# Substitutions in a minibinder against MecI

A phenylalanine on the methicillin resistance regulatory protein MecI stands out at this site, caught between the N-terminal loop and second helix of a 72-residue minibinder. All structures and binding outcomes here are computational predictions, untested by experiment.

Target sequence: MDYHINESEYRLMDILWDVQPINSMELVGLCREQLGWKKSTTYTVLRNLGEKQILRNENAVVQALVSRGEIQRQESRDFLKKKFRGSLPAFIAAFLQEEKLTKKEAEELQELINQASEGGGNDSVF

Starting binder: QSFFSGSSPFSLAREAAREPGLSRRQRRLFLLAYILFNLGYEKTASRLIERFRRIFEKKGREEIFDRLFPRN

Here is the predicted structure of the unmutated complex.
Amino acid sequence: MDYHINESEYRLMDILWDVQPINSMELVGLCREQLGWKKSTTYTVLRNLGEKQILRNENAVVQALVSRGEIQRQESRDFLKKKFRGSLPAFIAAFLQEEKLTKKEAEELQELINQASEGGGNDSVF
Amino acid sequence: QSFFSGSSPFSLAREAAREPGLSRRQRRLFLLAYILFNLGYEKTASRLIERFRRIFEKKGREEIFDRLFPRN
């Protein structure tokens, strides 16, 4: 299942994952303190995340249903799928062609590509 | 145009990279390491990940790094 969240939703989740379970009014307080959000903004973001089933808000207790790692992994898979048809070699090759790197940085990335293309020694998952 | 410019995802990782004062190129390499980690290629990228772990530790930002590169 694809978990697409925007930056505001991410910022709320980043607080929630550290403090959950938490009372919804306490979370409003944290979002005001840390993000400068109005109460209405926080409840709108909570509602949107609840509709996406990324968190639940039951009896004024808020809990994440999707972990930080799951969101991070999905974001990376979506990026690769959308931009490079899921091809990690295509991503790395494009990165090397597009970005101006120091000689040292380029050598490190080329070493990564070499290890990935050798497959049987270190990373057969490539 | 950069892979990571504009409204691309990874806003938390981008924000974290700015806190330790990384150069523009280092931020791009940091985001590459983050993507490789999350795609399951942490062994292949271990030297690059470890380099950034040391940078965050020297700046007193290891908690931010561990949030993005959690250990199970």

That residue, Phe95, forms a hydrophobic surface with MecI's Phe79, Phe91 and Leu109, covered by binder residues including Phe3, Phe4, Leu29, Leu32 and Ile35. Farther along helix 2, binder Tyr34, Asn38 and Leu39 meet the target helix bearing Gln72 and Ser76. Each candidate modifies the best design so far, initially the starting binder.

## 1. Glu15→Asp

Glu15→Asp leaves predicted binding about the same. Both acids form a salt bridge from helix 1 to target Arg11, so this pairing seems to tolerate a shorter side chain. The substitution is not kept.

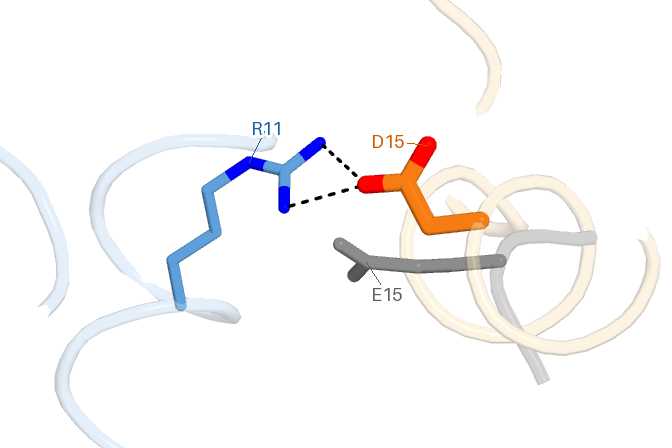
Glu15→Asp beside target Arg11, with the old side chain gray, the new one orange and target residues blue. These views use one predicted model apiece and draw its polar contacts as dashes; the text follows the consensus of the predictions, so the two can differ.

## 2. Leu39→Thr and Arg51→Phe

Leu39→Thr with Arg51→Phe gives a poorer predicted binder and is dropped. On helix 2, leucine lies against target Ser76, Arg77 and Leu80, whereas the smaller threonine reaches only Ser76. On helix 3, phenylalanine gives up the salt bridge to target Glu108 and finds no lasting partner. Either loss could account for the decline.

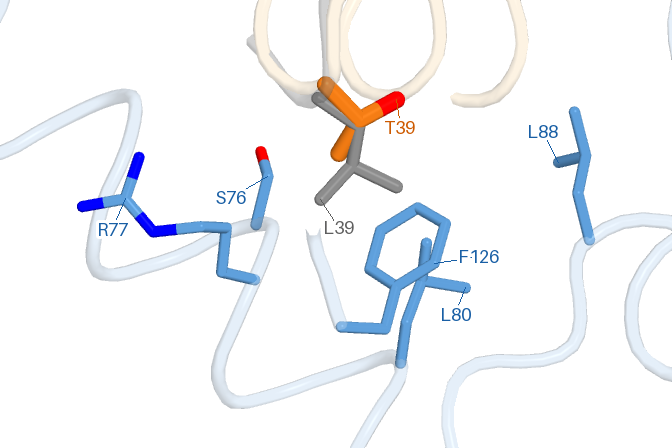
Leu39→Thr with target Ser76, Arg77 and Leu80.

## 3. Asn38→Leu

With Asn38→Leu, the modelled interface deteriorates sharply, and the starting binder stays. The helix 2 asparagine rests against target Gln72 and Arg73, but the variant cannot be placed reliably on MecI. Leucine is similar in size and cannot hydrogen-bond through its side chain, which suggests that this spot prefers a polar group.

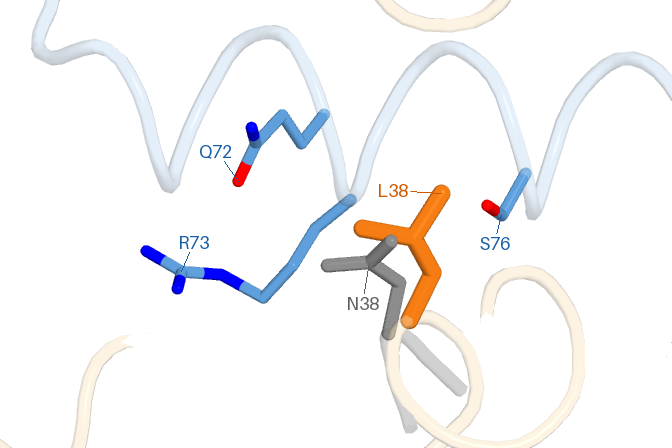
Asn38→Leu, overlaid on the earlier design's pose, with target Gln72, Arg73 and Ser76.

## 4. Phe3→Ile and Leu12→Lys

Together, Phe3→Ile and Leu12→Lys make little difference to predicted binding. The loop phenylalanine spreads over target Phe84, Phe91, Ala94, Phe95 and Glu98, while isoleucine only grazes Phe79. In helix 1, lysine retains target Tyr10 but loses Asp14. The contacts do not explain why so much lost packing costs so little. Neither substitution is kept.

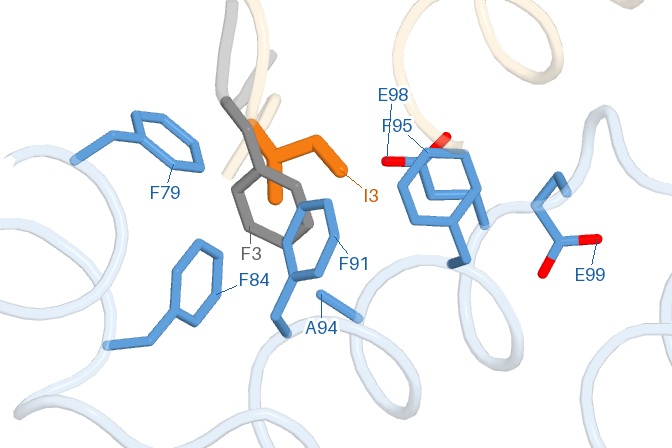
Phe3→Ile among target Phe79, Phe84, Phe91 and Phe95.

## 5. Tyr34→Ala and Asn38→Gly

The candidate carrying Tyr34→Ala and Asn38→Gly is a far poorer predicted binder and is discarded. Both original helix 2 residues touch target Gln72, the tyrosine also forming a hydrogen bond, and without them no trustworthy complex emerges. Lost packing is a plausible cause, and glycine may also loosen the helix.

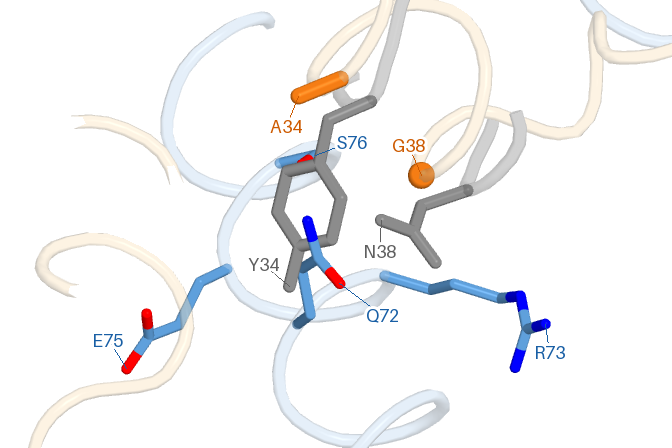
Tyr34→Ala and Asn38→Gly facing target Gln72, Arg73, Glu75 and Ser76.

## 6. Gln1→Ile and Arg25→Tyr

After Gln1→Ile and Arg25→Tyr, the modelled interface deteriorates, so neither is retained. The terminal isoleucine turns a glancing contact with target Glu98 into packing and a backbone hydrogen bond. On helix 2, tyrosine leans on target Leu101 and Glu105 but cannot replace arginine's salt bridge to the latter. That loss may contribute, as may binder Leu32 parting from target Phe95 and Leu109.

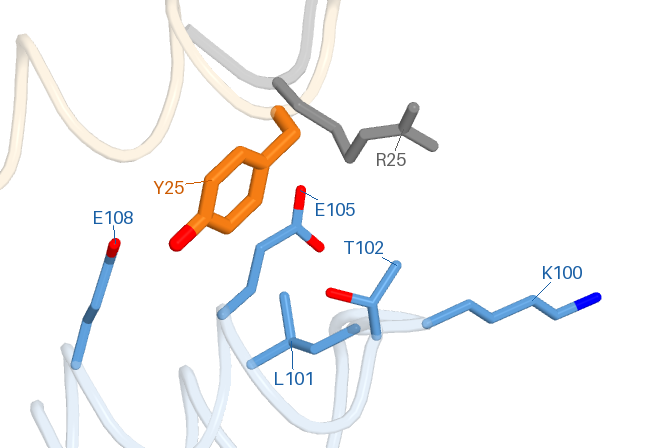
Arg25→Tyr near target Leu101 and Glu105.

## 7. Tyr41→His and Arg47→Ile

Tyr41→His plus Arg47→Ile yields a comparable predicted binder, which is not adopted. The loop histidine keeps tyrosine's contact with target Leu88 and adds Phe126. On helix 3, isoleucine meets target Lys104, Glu105 and Glu108, where arginine has no stable partner. Losses elsewhere, including some of binder Phe3's packing, may cancel these gains.

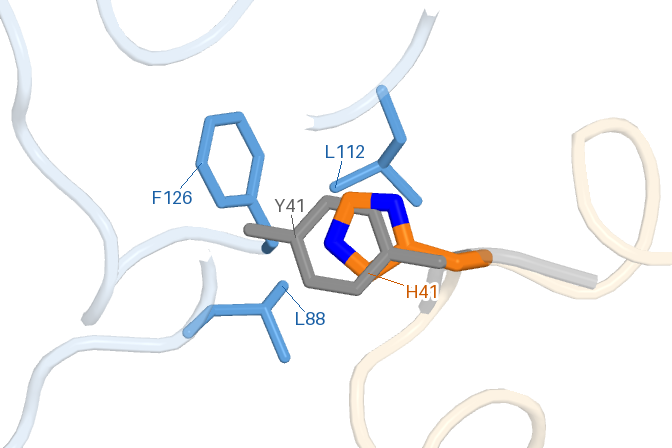
Tyr41→His with target Leu88, Leu112 and Phe126, the old binder overlaid on the new pose.

## 8. Leu39→Tyr

Leu39→Tyr alone produces a much poorer predicted binder and is set aside. Leucine fits against target Ser76, Arg77 and Leu80, while the tyrosine variant has no dependable placement. The larger, rigid ring probably does not fit between the helices.

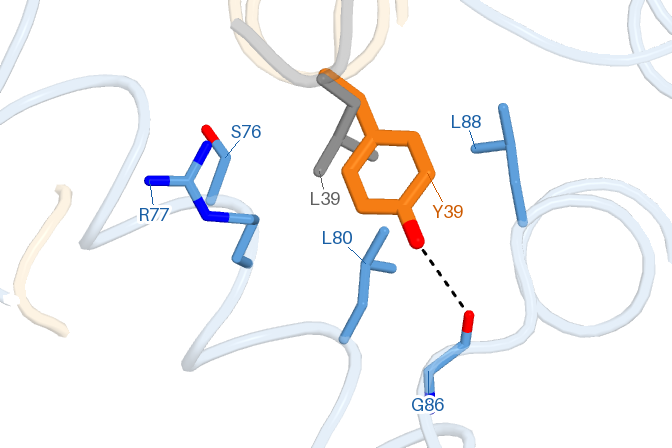
Leu39→Tyr beside target Ser76, Arg77, Leu80 and Leu88.

## 9. Arg28→Asn and Thr44→Leu

With Arg28→Asn and Thr44→Leu, the modelled interface improves, making this the best design so far. On helix 2, asparagine stays against target Phe95 and Glu99, replacing the salt bridge to Glu99 with a hydrogen bond. On helix 3, leucine inherits threonine's contacts with target Leu112 and Gln115, and may suit the nonpolar Leu112 better. This candidate cannot separate the two effects.

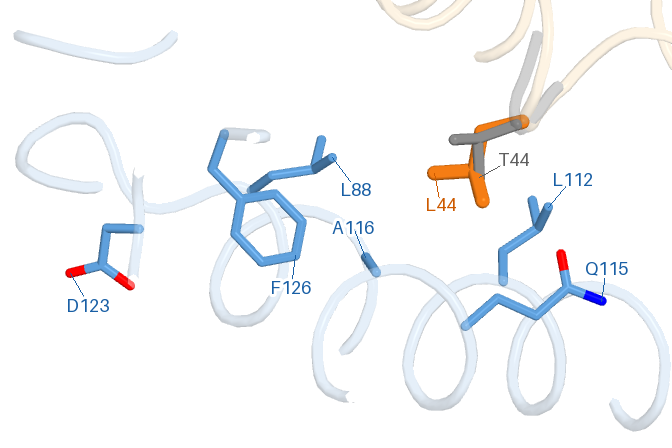
Thr44→Leu with target Leu88, Leu112, Gln115 and Ala116.

## 10. Tyr34→Phe and Arg47→Gly

Combining Tyr34→Phe with Arg47→Gly makes a poorer predicted binder, and both are dropped. Phenylalanine still touches target Gln72 but lacks the hydroxyl that hydrogen-bonds to it. Arg47 only skims the target, though glycine there could destabilize helix 3. Binder Phe10 also loses its hold on target Glu75, leaving several possible causes.

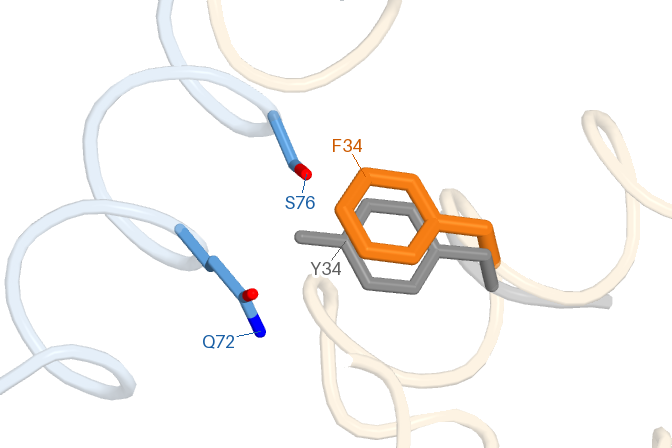
Tyr34→Phe next to target Gln72 and Ser76.

## 11. Ser8→Pro

Ser8→Pro has no appreciable effect on predicted binding and is not carried forward. Serine brushes target Glu7, whereas proline settles against Glu75 and Phe79. Proline is often tolerated at the beginning of a helix, which may be why helix 1 accepts it.

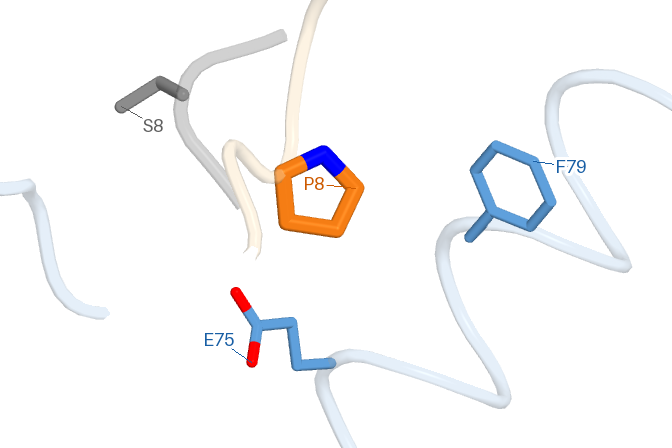
Ser8→Pro with target Glu75 and Phe79, the old binder superimposed on the new pose.

## 12. Ser11→Glu and Leu39→Asn

Under Ser11→Glu and Leu39→Asn, the modelled interface deteriorates severely, and the pair is rejected. Where the helix 1 serine touches target Glu7, glutamate brings a like charge, and binder Glu15 loses its salt bridge to target Arg11. Asparagine hydrogen-bonds to target Ser76 but forfeits leucine's packing. Repulsion and lost nonpolar contact probably both matter.

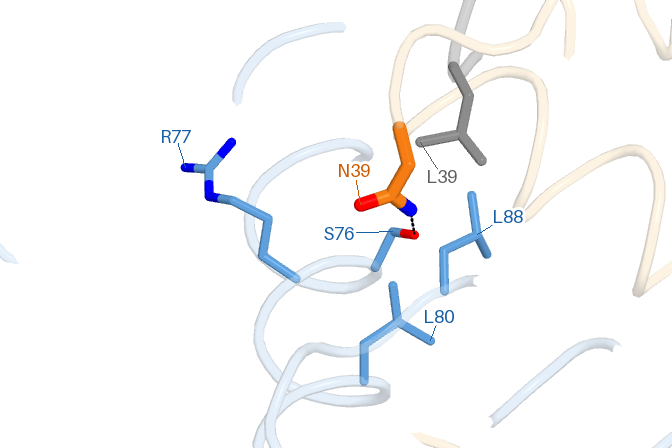
Leu39→Asn facing target Ser76, Arg77 and Leu80.

## 13. Phe3→Leu

Phe3→Leu leaves the modelled interface about as good as before. Leucine holds on to target Ala94, Phe95 and Glu98 while losing Phe84, Phe91 and Glu99. An aromatic ring appears dispensable at this loop position, but the best design so far keeps its phenylalanine.

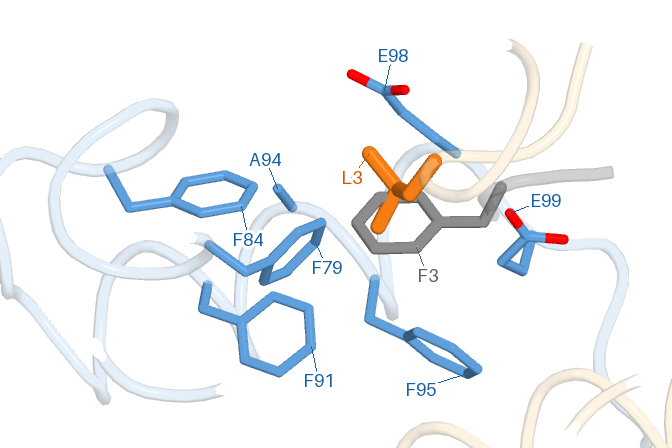
Phe3→Leu among target Phe84, Phe91, Ala94, Phe95 and Glu98.

## 14. Glu15→Gln and Leu29→Tyr

Glu15→Gln paired with Leu29→Tyr is a far poorer predicted binder and goes no further. No reliable complex is available to inspect. Neutral glutamine cannot maintain the salt bridge to target Arg11, and tyrosine may crowd the space that the helix 2 leucine fills beside target Phe95, Leu101 and Glu105.

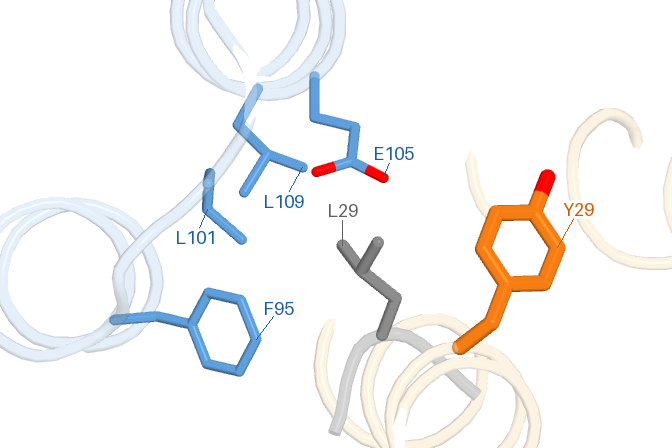
Leu29→Tyr, overlaid on the earlier design's pose, with target Phe95, Leu101, Glu105 and Leu109.

## 15. Pro9→Ala and Leu68→Gln

Pro9→Ala with Leu68→Gln gives a better predicted binder, and both are carried forward. In helix 1, alanine only grazes target Glu75, against which proline rests. Position 68 in helix 4 scarcely reaches target Gln72 before or after. That glutamine gains a backbone hydrogen bond with binder Arg67 but loses its bond with binder Tyr34, while binder Leu12 picks up target Arg11. These shifts offer no clear explanation.

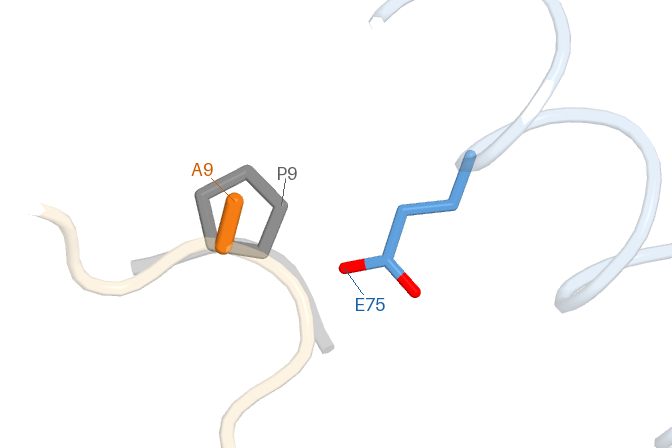
Pro9→Ala beside target Glu75.

## 16. Leu29→Trp and Asn38→Gln

When Leu29→Trp joins Asn38→Gln, the modelled interface deteriorates, and neither is kept. Tryptophan adds target Leu109 to leucine's contacts, but binder Arg25 loses target Leu101. Glutamine hydrogen-bonds to target Gln72, whereas asparagine in the best design so far bonds to Ser76. Either larger side chain may disturb the seating of helix 2.

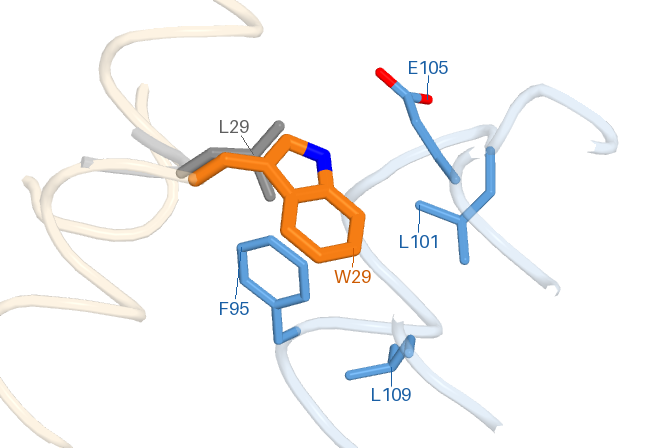
Leu29→Trp with target Phe95, Leu101, Glu105 and Leu109.

## 17. Phe10→Leu

Phe10→Leu makes a better predicted binder, which becomes the best design so far. The helix 1 leucine retains target Phe79 and gives up Glu75 and Ser76. Nearby, binder Ser5 gains hydrogen bonding to target Lys83, and binder Ser7 to target Glu75. The smaller side chain may let the preceding loop settle closer to MecI.

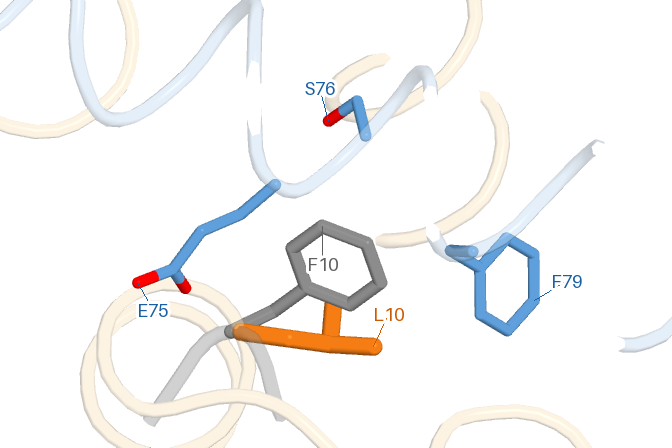
Phe10→Leu near target Glu75, Ser76 and Phe79.

## 18. Phe3→Leu and Asp66→Arg

The candidate with Phe3→Leu and Asp66→Arg is a poorer predicted binder and is dropped. Leucine keeps the loop's hydrophobic partners but loses target Glu98. Neither residue at position 66 in helix 4 steadily touches MecI. Since Phe3→Leu is neutral in candidate 13, the charge reversal may act indirectly, although the surrounding design has also changed.

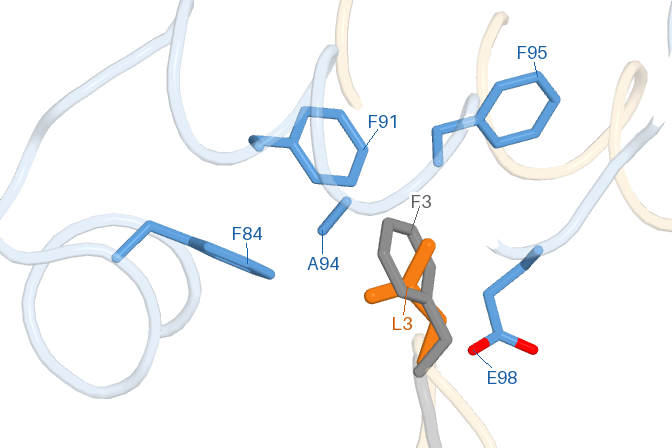
Phe3→Leu against target Phe84, Phe91, Ala94, Phe95 and Glu98.

## 19. Asn28→Arg

With Asn28→Arg, which restores the starting residue, the modelled interface deteriorates, so asparagine stays. Arginine regains its salt bridge to target Glu99, but binder Leu29 loses target Leu101 and binder Ser5 loses a hydrogen bond to target Lys83. The compact amide seems to accommodate its neighbors better, suggesting that it contributes to the gain in candidate 9.

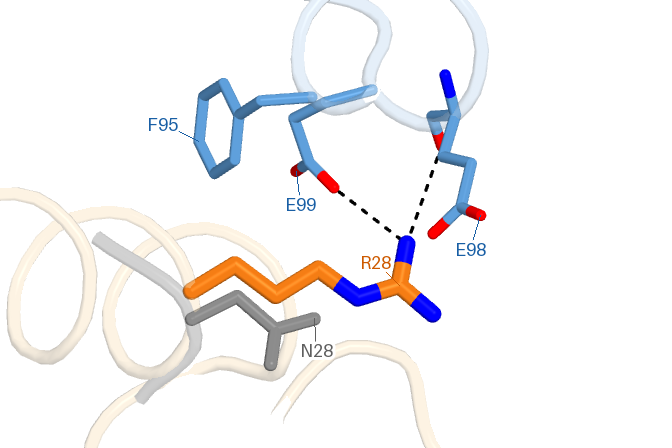
Asn28→Arg beside target Phe95, Glu98 and Glu99.

## The resulting design

Candidate 17 is the best overall and a far better predicted binder than the start. It carries Pro9→Ala, Phe10→Leu, Arg28→Asn, Thr44→Leu and Leu68→Gln.

Final binder: QSFFSGSSALSLAREAAREPGLSRRQRNLFLLAYILFNLGYEKLASRLIERFRRIFEKKGREEIFDRQFPRN

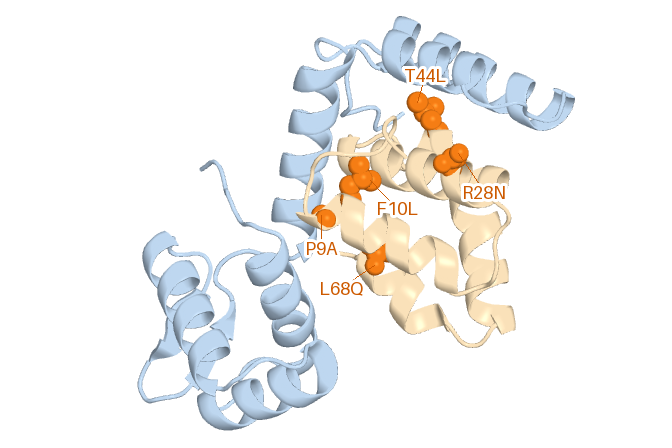
The final complex, with MecI pale blue, the binder pale orange and side chains that differ from the start as orange spheres.

## What MecI wants from a binder

The predictions favor medium-sized aliphatic side chains along helix 2, with Leu29, Leu32 and Ile35 covering the surface around target Phe79, Phe91 and Phe95. They also favor Leu39 against target Leu80 and a small polar Asn38 beside target Gln72 and Ser76. Every candidate altering position 29, 38 or 39 fares worse, though only Asn38→Leu and Leu39→Tyr are tested alone.

Around this core, the models prefer binder Leu10 to phenylalanine at target Phe79, and binder Asn28 to arginine at target Glu99. Binder Ala9, Leu44 and Gln68 are supported only as parts of pairs. The case for keeping binder Tyr34 and the salt bridges from Glu15, Arg25 and Arg51 to target Arg11, Glu105 and Glu108 also rests on paired substitutions. Binder positions 3 and 8 are more forgiving, and position 15 accepts either acid.

The predictions argue against bulky rings at binder positions 29 and 39, small polar residues at 39, leucine at 38, an acid facing target Glu7 from position 11, and glycine within helices. Added contacts alone are a poor guide here, since a smaller side chain can give the better modelled fit.